Student: What is the target, and where does the binder sit?

Tutor: It is a 2-methylisocitrate lyase of the PEP mutase family, from Sphingomonadales. The site is a mostly helical surface with adjoining loops, mixing nonpolar and charged side chains.

Student: The target sequence is: MSGTELRAKLAGENIIAAPGIYDHMSLLMANEVGFDAHYASGYWGTASAMGEPDVGIAGYADFIRIFAAFAAKSRAPVIADADTGFGSLANLAHAVKGYQKAGIAAMQIEDQAFPKICGHVEQAVSAPAEEMVRRLHVAVEARGDGDMLIIARSDARRIEGLEAAIARLQLYAENGADILFLEAPRSREEIRQAASEIDKPLLLNAAHGGFTPILPPAEYQELGVKLVIYPAGAPLAAAQAARNFYTGLKSGDANGEGEGHFDFTEMSRLLGIDDVVALQKRHGGA

The starting design, an 89-residue minibinder, is: MLTEKEKKKLYEEERDEYRELTKKVWKEILSLENEKIRKKYEKEGFKLHYIFWKKLKEAKDNFKKRREILKEARKVLNKLLKEVEAEQN

Backbone model:
């Protein structure tokens, strides 16, 4: 199914570059452009659907509602964020079953401590590696014979160093993870080292404002990366465009349809208006 | 005489067996009720993981050497498993 499709693409020679989707408008655009996978972040999903920061305010019910809707419309496998599993191991097992039923191709689980510690970056804390191994064992058990991939994310590089983070990721690979996500490597050399020292697909997060070098997909591929996500580009671009429009409107500029706006007729087409009109015509109505 | 493709396939099969054993060992360690004993074996388990991970990466694409390392790792992990199971009573 969608997990099987993603696994097949990961077995290929080319890197998967997955854009972030955060609402149905971004999903429709990503579908139109065409990608091998789409990434649904907790951060941008929470921001879009709720207007809240990603500090544990949104729970499983919020995430599954948002991400199941994306999976239903996505032309590509959806990779979805699940934080640490939403609390207890029972919460994690429940989430695994729910994400799998929704048709999510890969579920991302991270080794940060729960609950998340609010504050400055220097106090971000990874759970002990053995706690993450518990999460992975539960996730594998809850998945059963389903095909959803399990992504193990480690944020340990910042506090424990690169070698410790790689050792954690390899332990996770040996305990059920299908894809290994290293957060915040600091250089091309660190990325190449991580890719060469693990034996399952490496995923990187190409997010502005972080420590990970922002590179074109081809350069990540040369370093040995199999999957790269770009979660923040689309939502930040959209926010800037919206603010520019609202500022102009507030200043008395009545032209909300200036050059560079997405075409209204094409948006209607992407929303499926042609199918609705055809249905109505076949049955003699409006 | 084995080809390089056949050597790689045998390595991959033995690697999968090693992964299953590792998962079993960790399940037994994490189920230990005595916290001091559990933490002792958690540290030992991670130490052994680190040792064998380092050896495997140093072997690079030498699948014969990788298979030898996996045989050693399985022997050590089976011994650890017996020790942990004995702590379960």
């Amino acid at each position: 199914m969608s997990g099987t499709e993603l696994r097949a693409k990961l077995a290929g020679e080319n890197i998967i570059a997955a854009p972030g989707i955060y609402d149905h408008m971004s999903l429709l655009m990503a579908n139109e452009v065409g990608f091998d996978a789409h990434y649904a972040s907790g951060y941008w999903g929470t921001a879009s659907a709720m207007g809240e920061p990603d500090v544990g305010i949104a729970g499983y019910a919020d995430f599954i509602r948002i991400f199941a809707a994306f999976a239903a419309k996505s032309r590509a496998p959806v990779i979805a964020d699940a934080d640490t599993g939403f609390g207890s191991l029972a919460n994690l097992a429940h989430a695994v079953k729910g994400y799998q039923k929704a048709g999510i191709a890969a579920m991302q689980i991270e080794d940060q401590a729960f609950p998340k510690i609010c504050g400055h970056v220097e106090q971000a804390v990874s759970a002990p590696a053995e706690e993450m191994v518990r999460r992975l064992h539960v996730a594998v058990e809850a998945r059963g014979d389903g095909d959803m991939l399990i992504i193990a994310r480690s944020d340990a590089r910042r506090i424990e160093g690169l070698e410790a983070a790689i050792a954690r990721l390899q332990l996770y690979a040996e305990n059920g993870a299908d894809i290994l996500f290293l957060e915040a490597p600091r250089s091309r050399e660190e990325i190449r080292q991580a890719a060469s020292e693990i034996d399952k697909p490496l995923l990187l997060n190409a997010a502005h404002g972080g420590f990970t070098p922002i590179l074109p997909p081809a350069e990540y591929q040369e370093l040995g990366v199999k999957l790269v996500i770009y979660p923040a580009g689309a939502p930040l671009a959209a926010a800037q465009a919206a603010r520019n429009f609202y500022t102009g409107l507030k200043s008395g500029d009545a032209n909300g349809e200036g050059e560079g706006h997405f075409d209204f007729t094409e948006m209607s087409r992407l929303l499926g208006i042609d199918d609705v009109v055809a249905l109505q015509k076949r049955h003699g109505g409006a | 005489m084995l080809t390089e493709k056949e050597k790689k396939k045998l390595y991959e099969e033995e690697r999968d067996e090693y992964r299953e054993l590792t998962k079993k060992v960790w399940k037994e360690i994490l189920s230990l009720e005595n916290e001091k004993i559990r933490k002792k074996y958690e540290k030992e388990g991670f130490k052994l993981h680190y040792i064998f991970w380092k050896k495997l990466k140093e072997a690079k694409d030498n699948f014969k050497k990788r298979r030898e390392i996996l045989k050693e790792a399985r022997k050590v992990l089976n011994k650890l498993l017996k020790e942990v199971e004995a702590e379960q009573n």

How do they meet?

Tutor: The binder's first two helices lie against the target. All structures and binding changes here are computed, and none is confirmed by measurement.

Student: The first trial is W53F. The binder's Trp53, in helix 2, rests on the target's Ile166, Ala167, Gln170 and Glu197. Does it bind better with phenylalanine?

Tutor: Yes, it is predicted to bind better, and W53F becomes the running best. Phe53 keeps those contacts except Glu197. A smaller ring may fit this largely nonpolar patch more comfortably.

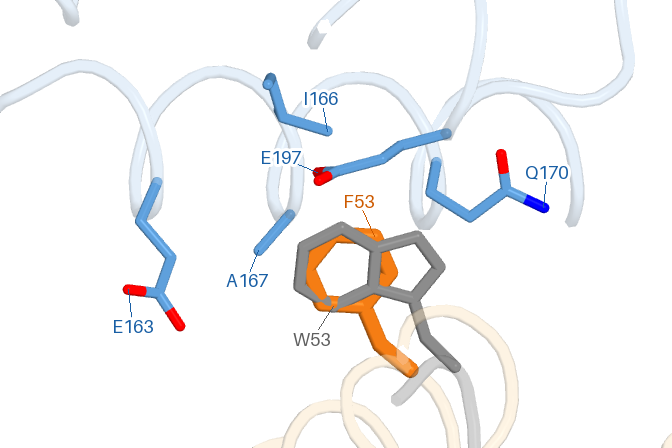
W53F near the target's Ile166, Ala167, Gln170 and Glu197, with the old side chain gray, the new one orange and target residues blue. Here and below, any dashes link polar atoms that lie close in one sampled model; only those that persist from model to model count as bonds in the text.

Student: The binder's Glu42, in helix 2, lies against the target's similarly charged Glu130. Does E42Y strengthen or weaken the complex?

Tutor: It is predicted to weaken it greatly, leaving no reliable pose. Removing a like charge sounds helpful, but a bulky ring may not suit this charged spot.

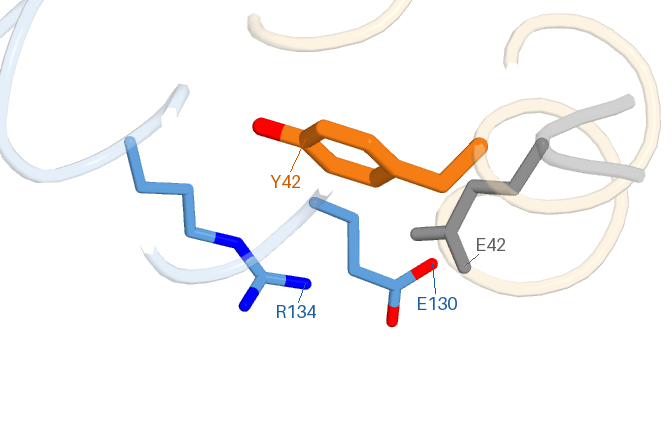
E42Y with the target's Glu130 and Arg134.

Student: Trp26, in helix 1, covers the target's Val133, Leu171 and Asn175. If the binder carried W26Q, would binding get stronger?

Tutor: No, it is expected to weaken sharply, and the binder's placement becomes uncertain. Glutamine probably cannot replace the broad ring over valine and leucine.

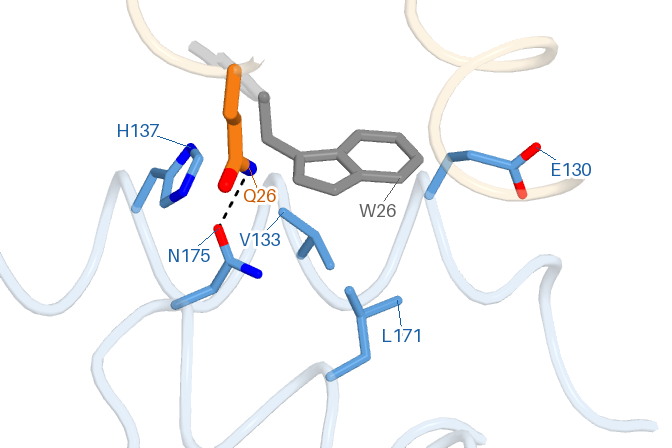
W26Q with the target's Val133, Leu171 and Asn175.

Student: The binder's Thr22, in helix 1, touches the target's Glu174. Is T22W a gain or a loss?

Tutor: Seemingly a large loss, with no dependable pose predicted. Tryptophan may be too big for the space beside Glu174.

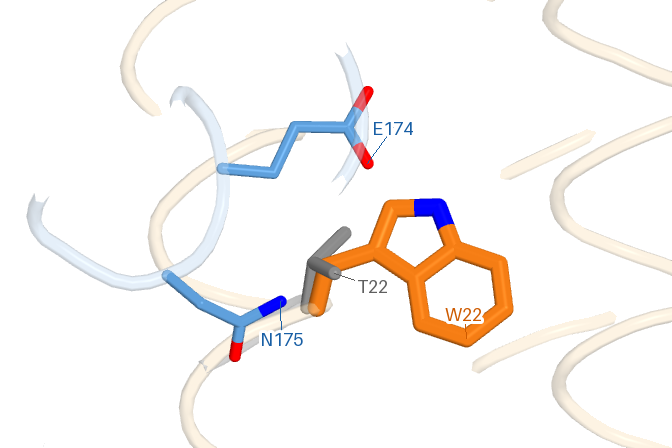
T22W laid onto the earlier design's pose, with the target's Glu174 and Asn175.

Student: Leu30, in the binder's helix 1, contacts the target's Val133 and Arg134, with a backbone hydrogen bond to the latter. How does L30N change affinity?

Tutor: It probably lowers it, by the prediction. The binder shifts, and Asn30 hydrogen-bonds to the target's His137 and Asn175 instead, while the binder's Tyr18 and Arg19 slip off Glu174. The new bonds apparently do not repay the lost packing.

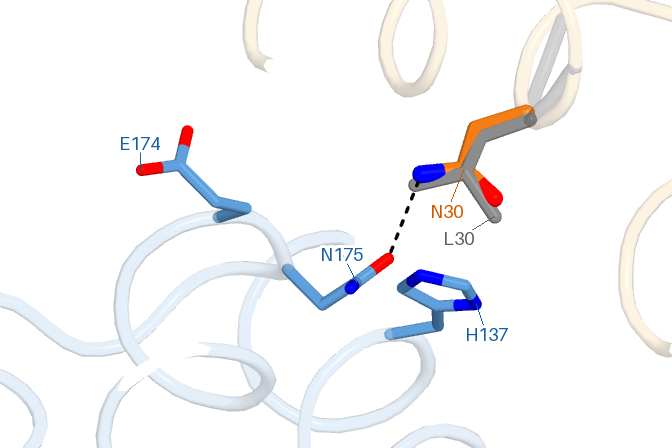
L30N, with the old binder laid onto the new pose, near the target's His137 and Asn175.

Student: The binder's Lys23, in helix 1, leans on the target's Asn175. Is K23R likely to be harmful?

Tutor: No, it is predicted to help, and it joins W53F in the running best. Arg23 touches both Asn175 and His137, perhaps because its broad, flat tip spans them more readily.

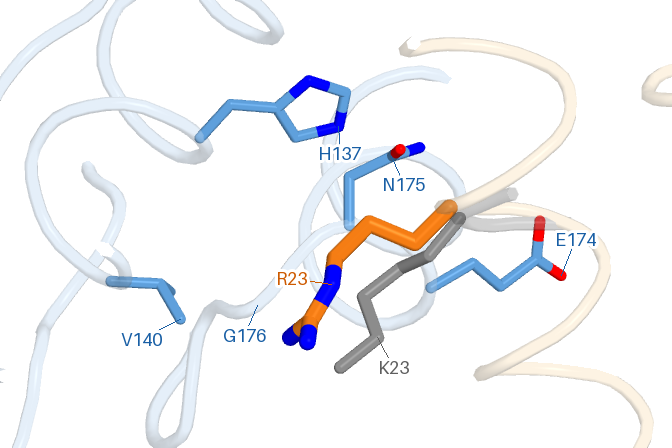
K23R with the target's His137 and Asn175.

Student: Back to Thr22, against the target's Glu174. Does the binder bind better with T22N?

Tutor: No, predicted binding is worse. Asn22 hydrogen-bonds to Glu174 but gives up the packing. Together with the tryptophan result, this suggests that threonine's compact shape matters.

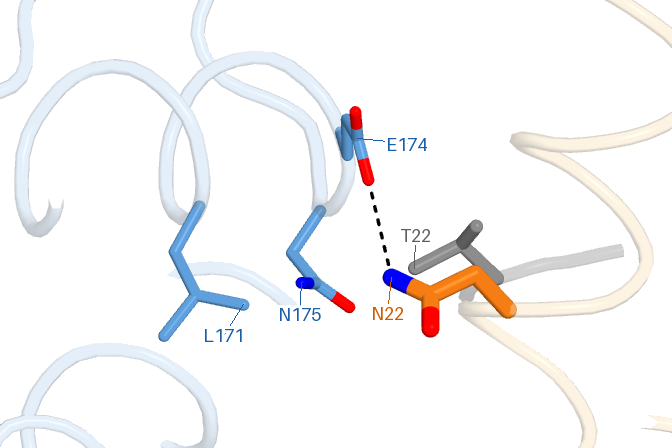
T22N with the target's Glu174.

Student: Arg19, in helix 1, touches the target's Glu174 and similarly charged Lys200, and forms a salt bridge with Asp199. Does R19K strengthen or weaken the complex?

Tutor: It weakens the modelled complex considerably. Lys19 keeps the salt bridge and the Glu174 contact, but stops packing on Lys200 while staying near its charge. The binder's Tyr18 also loses Glu174, and Arg23 loses Asn175. Arginine's shape seems to matter beyond its charge.

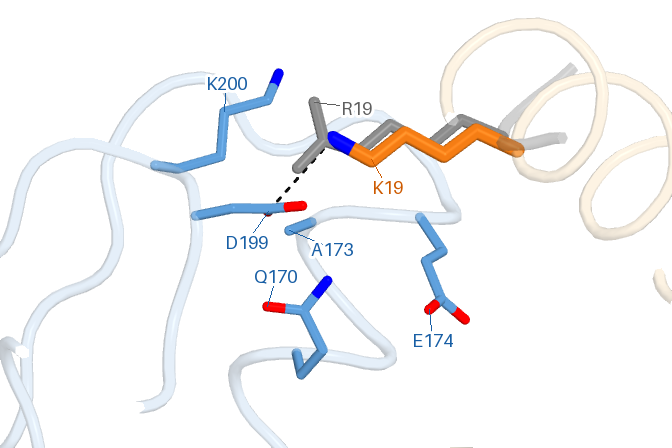
R19K with the target's Glu174, Asp199 and Lys200.

Student: His49, in helix 2, rests on the target's Gln170 and Leu171 and hydrogen-bonds to Glu174 and the Ala167 backbone. Would H49S make binding stronger?

Tutor: No, it is predicted to become much weaker, without a trustworthy pose. Serine is probably too short to fill the space or reach those partners.

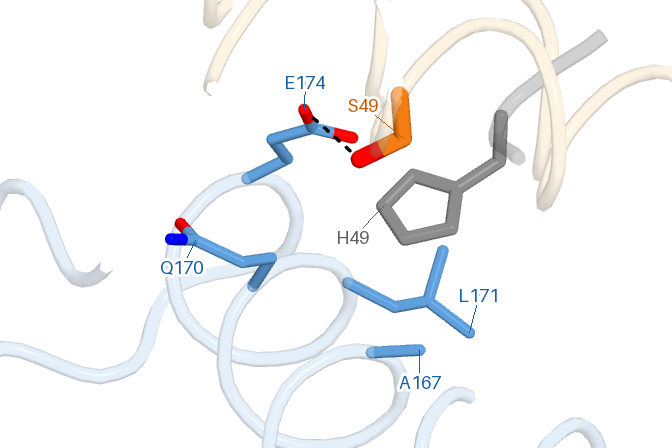
H49S with the target's Ala167, Gln170, Leu171 and Glu174.

Student: The binder's Tyr18, in helix 1, touches and hydrogen-bonds to the target's Glu174. Is Y18K a gain or a loss?

Tutor: Seemingly a gain in predicted binding, so the running best now carries W53F/K23R/Y18K. Lys18 forms a salt bridge with Glu174, the binder's Thr22 gains a hydrogen bond to it, and Arg15 settles against the target's Asp199. A positive charge plausibly suits this acidic stretch.

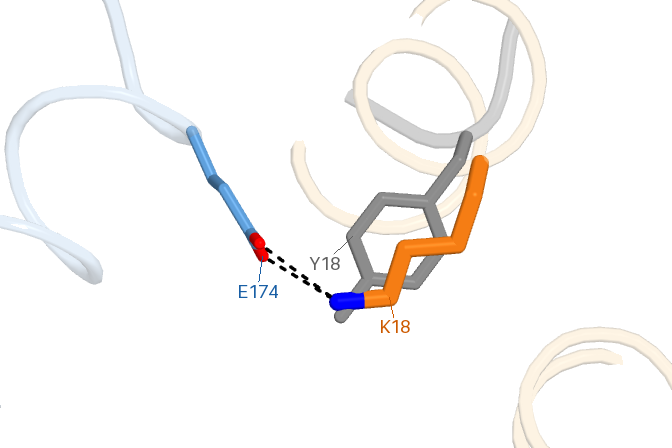
Y18K with the target's Glu174.

Student: Phe53 sits on the target's Ile166, Ala167 and Gln170. How does F53D change affinity?

Tutor: It probably lowers it steeply, and no convincing pose is predicted. A short, charged side chain likely leaves bare the patch that either ring covered.

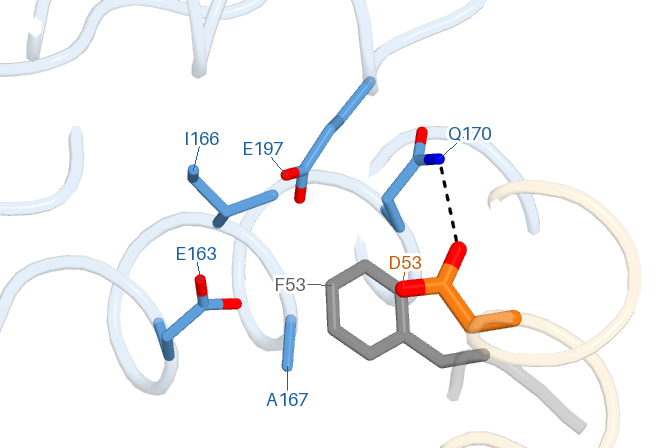
F53D with the target's Ile166, Ala167 and Gln170.

Student: The binder's Arg15, in helix 1, lies against the target's Asp199 and forms a salt bridge with it. Is R15K likely to be harmful?

Tutor: No, it is predicted to be neutral, and the running best keeps arginine. Lys15 makes the same contacts, so charge seems sufficient here, unlike at position 19.

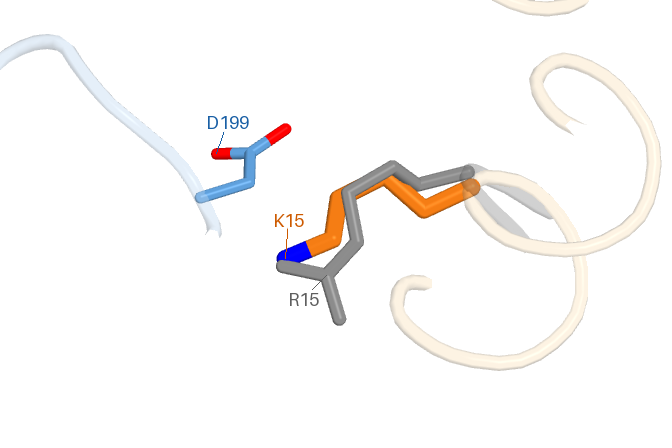
R15K with the target's Asp199.

Student: In the running best, Glu42 still touches the target's Glu130 and also has a salt bridge with Arg134. Does the binder bind better with E42D?

Tutor: No, far worse in the prediction, with no secure placement. Aspartate keeps the charge but may fall short of Arg134. With tyrosine also faring badly, both length and charge may matter.

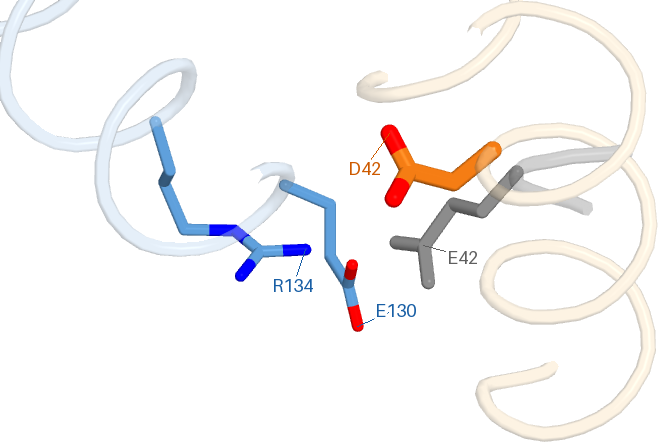
E42D laid onto the earlier design's pose, with the target's Glu130 and Arg134.

Student: Lys18 has its salt bridge with the target's Glu174. Does K18T strengthen or weaken the complex?

Tutor: It is computed to weaken it greatly. Thr18 makes no lasting contact, the binder's Arg15 loses Asp199, and Arg19 loses a hydrogen bond to that residue's backbone. Leu30 and Phe53 pick up the target's Glu130 and Glu197, respectively, apparently without compensating. Threonine seems to lack the reach of tyrosine or lysine.

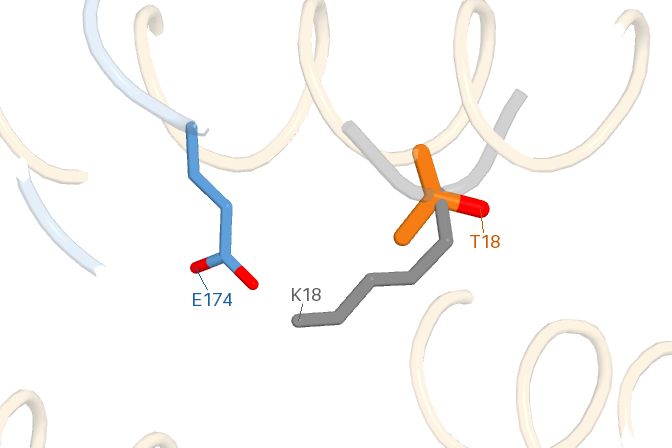
K18T with the target's Glu174.

Student: Phe46, in helix 2, contacts the target's Ala129, Glu130 and Leu171. If the binder carried F46N, would binding get stronger?

Tutor: No, predicted binding stays about the same, so Phe46 remains. Asn46 hydrogen-bonds to Glu130 and the binder's Trp26 gains contact there, while Thr22 loses its hydrogen bond to Glu174. These changes may roughly offset the lost ring.

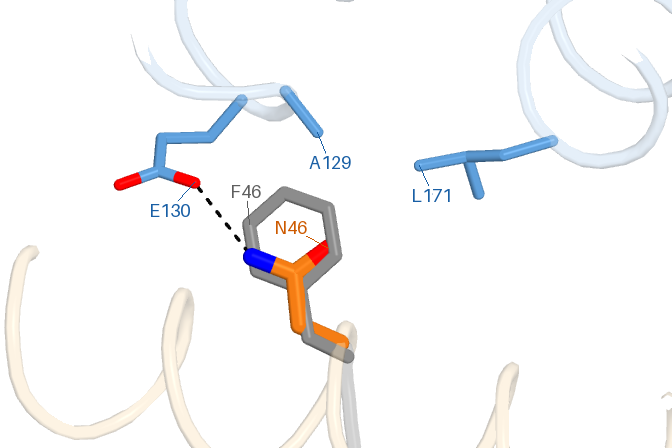
F46N with the target's Ala129, Glu130 and Leu171.

Student: Leu70, in the binder's helix 3, has no consistent contact with the target. Is L70N a gain or a loss?

Tutor: Seemingly a gain in predicted binding, and it enters the running best. Asn70 stays clear of the target too, and Arg15 merely loses its packing on Asp199. The contacts do not explain this result.

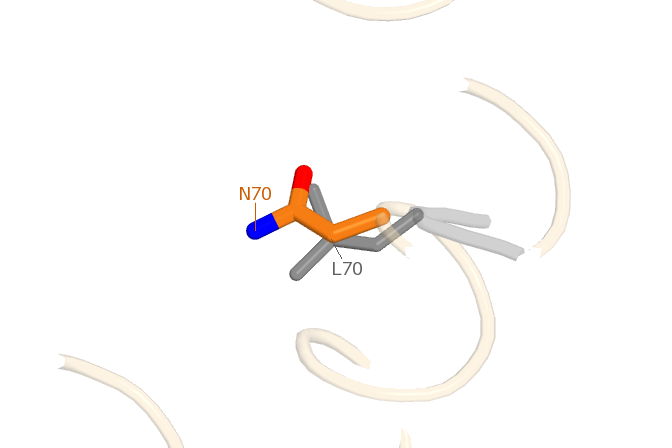
L70N, with no target residue close enough to be drawn.

Student: Which design is best overall?

Tutor: The one carrying Y18K/K23R/W53F/L70N. It is predicted to bind far better than the start, with a confidently modelled interface.

Its sequence is: MLTEKEKKKLYEEERDEKRELTRKVWKEILSLENEKIRKKYEKEGFKLHYIFFKKLKEAKDNFKKRREINKEARKVLNKLLKEVEAEQN

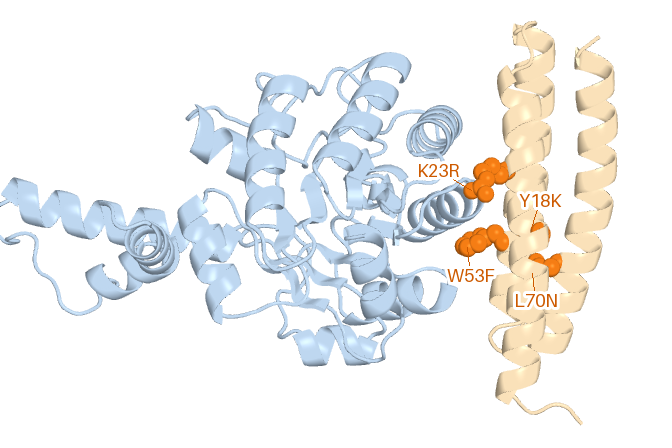
The final complex, with the target pale blue, the binder pale orange and side chains that differ from the start as orange spheres.

Student: So what does this target want from a binder?

Tutor: The predictions favor nonpolar cover and positive charges with enough reach. For cover, the binder uses Trp26 over the target's Leu171, Leu30 on Val133, and Phe53 on Ile166 and Ala167. His49 adds a ring that also hydrogen-bonds to the target's backbone.

Along helix 1, they favor Lys18 facing the target's Glu174, Arg19 and either arginine or lysine at 15 facing Asp199, and Arg23 across His137 and Asn175. Position 22 does best with compact threonine, and 42 with glutamate reaching the target's Arg134. Position 46 accepts phenylalanine or asparagine.

They argue against polar replacements at 26, 30 and 53, bulky rings at 22 and 42, and short side chains at 18 and 49. Even swaps that preserve charge are costly at 19 and 42.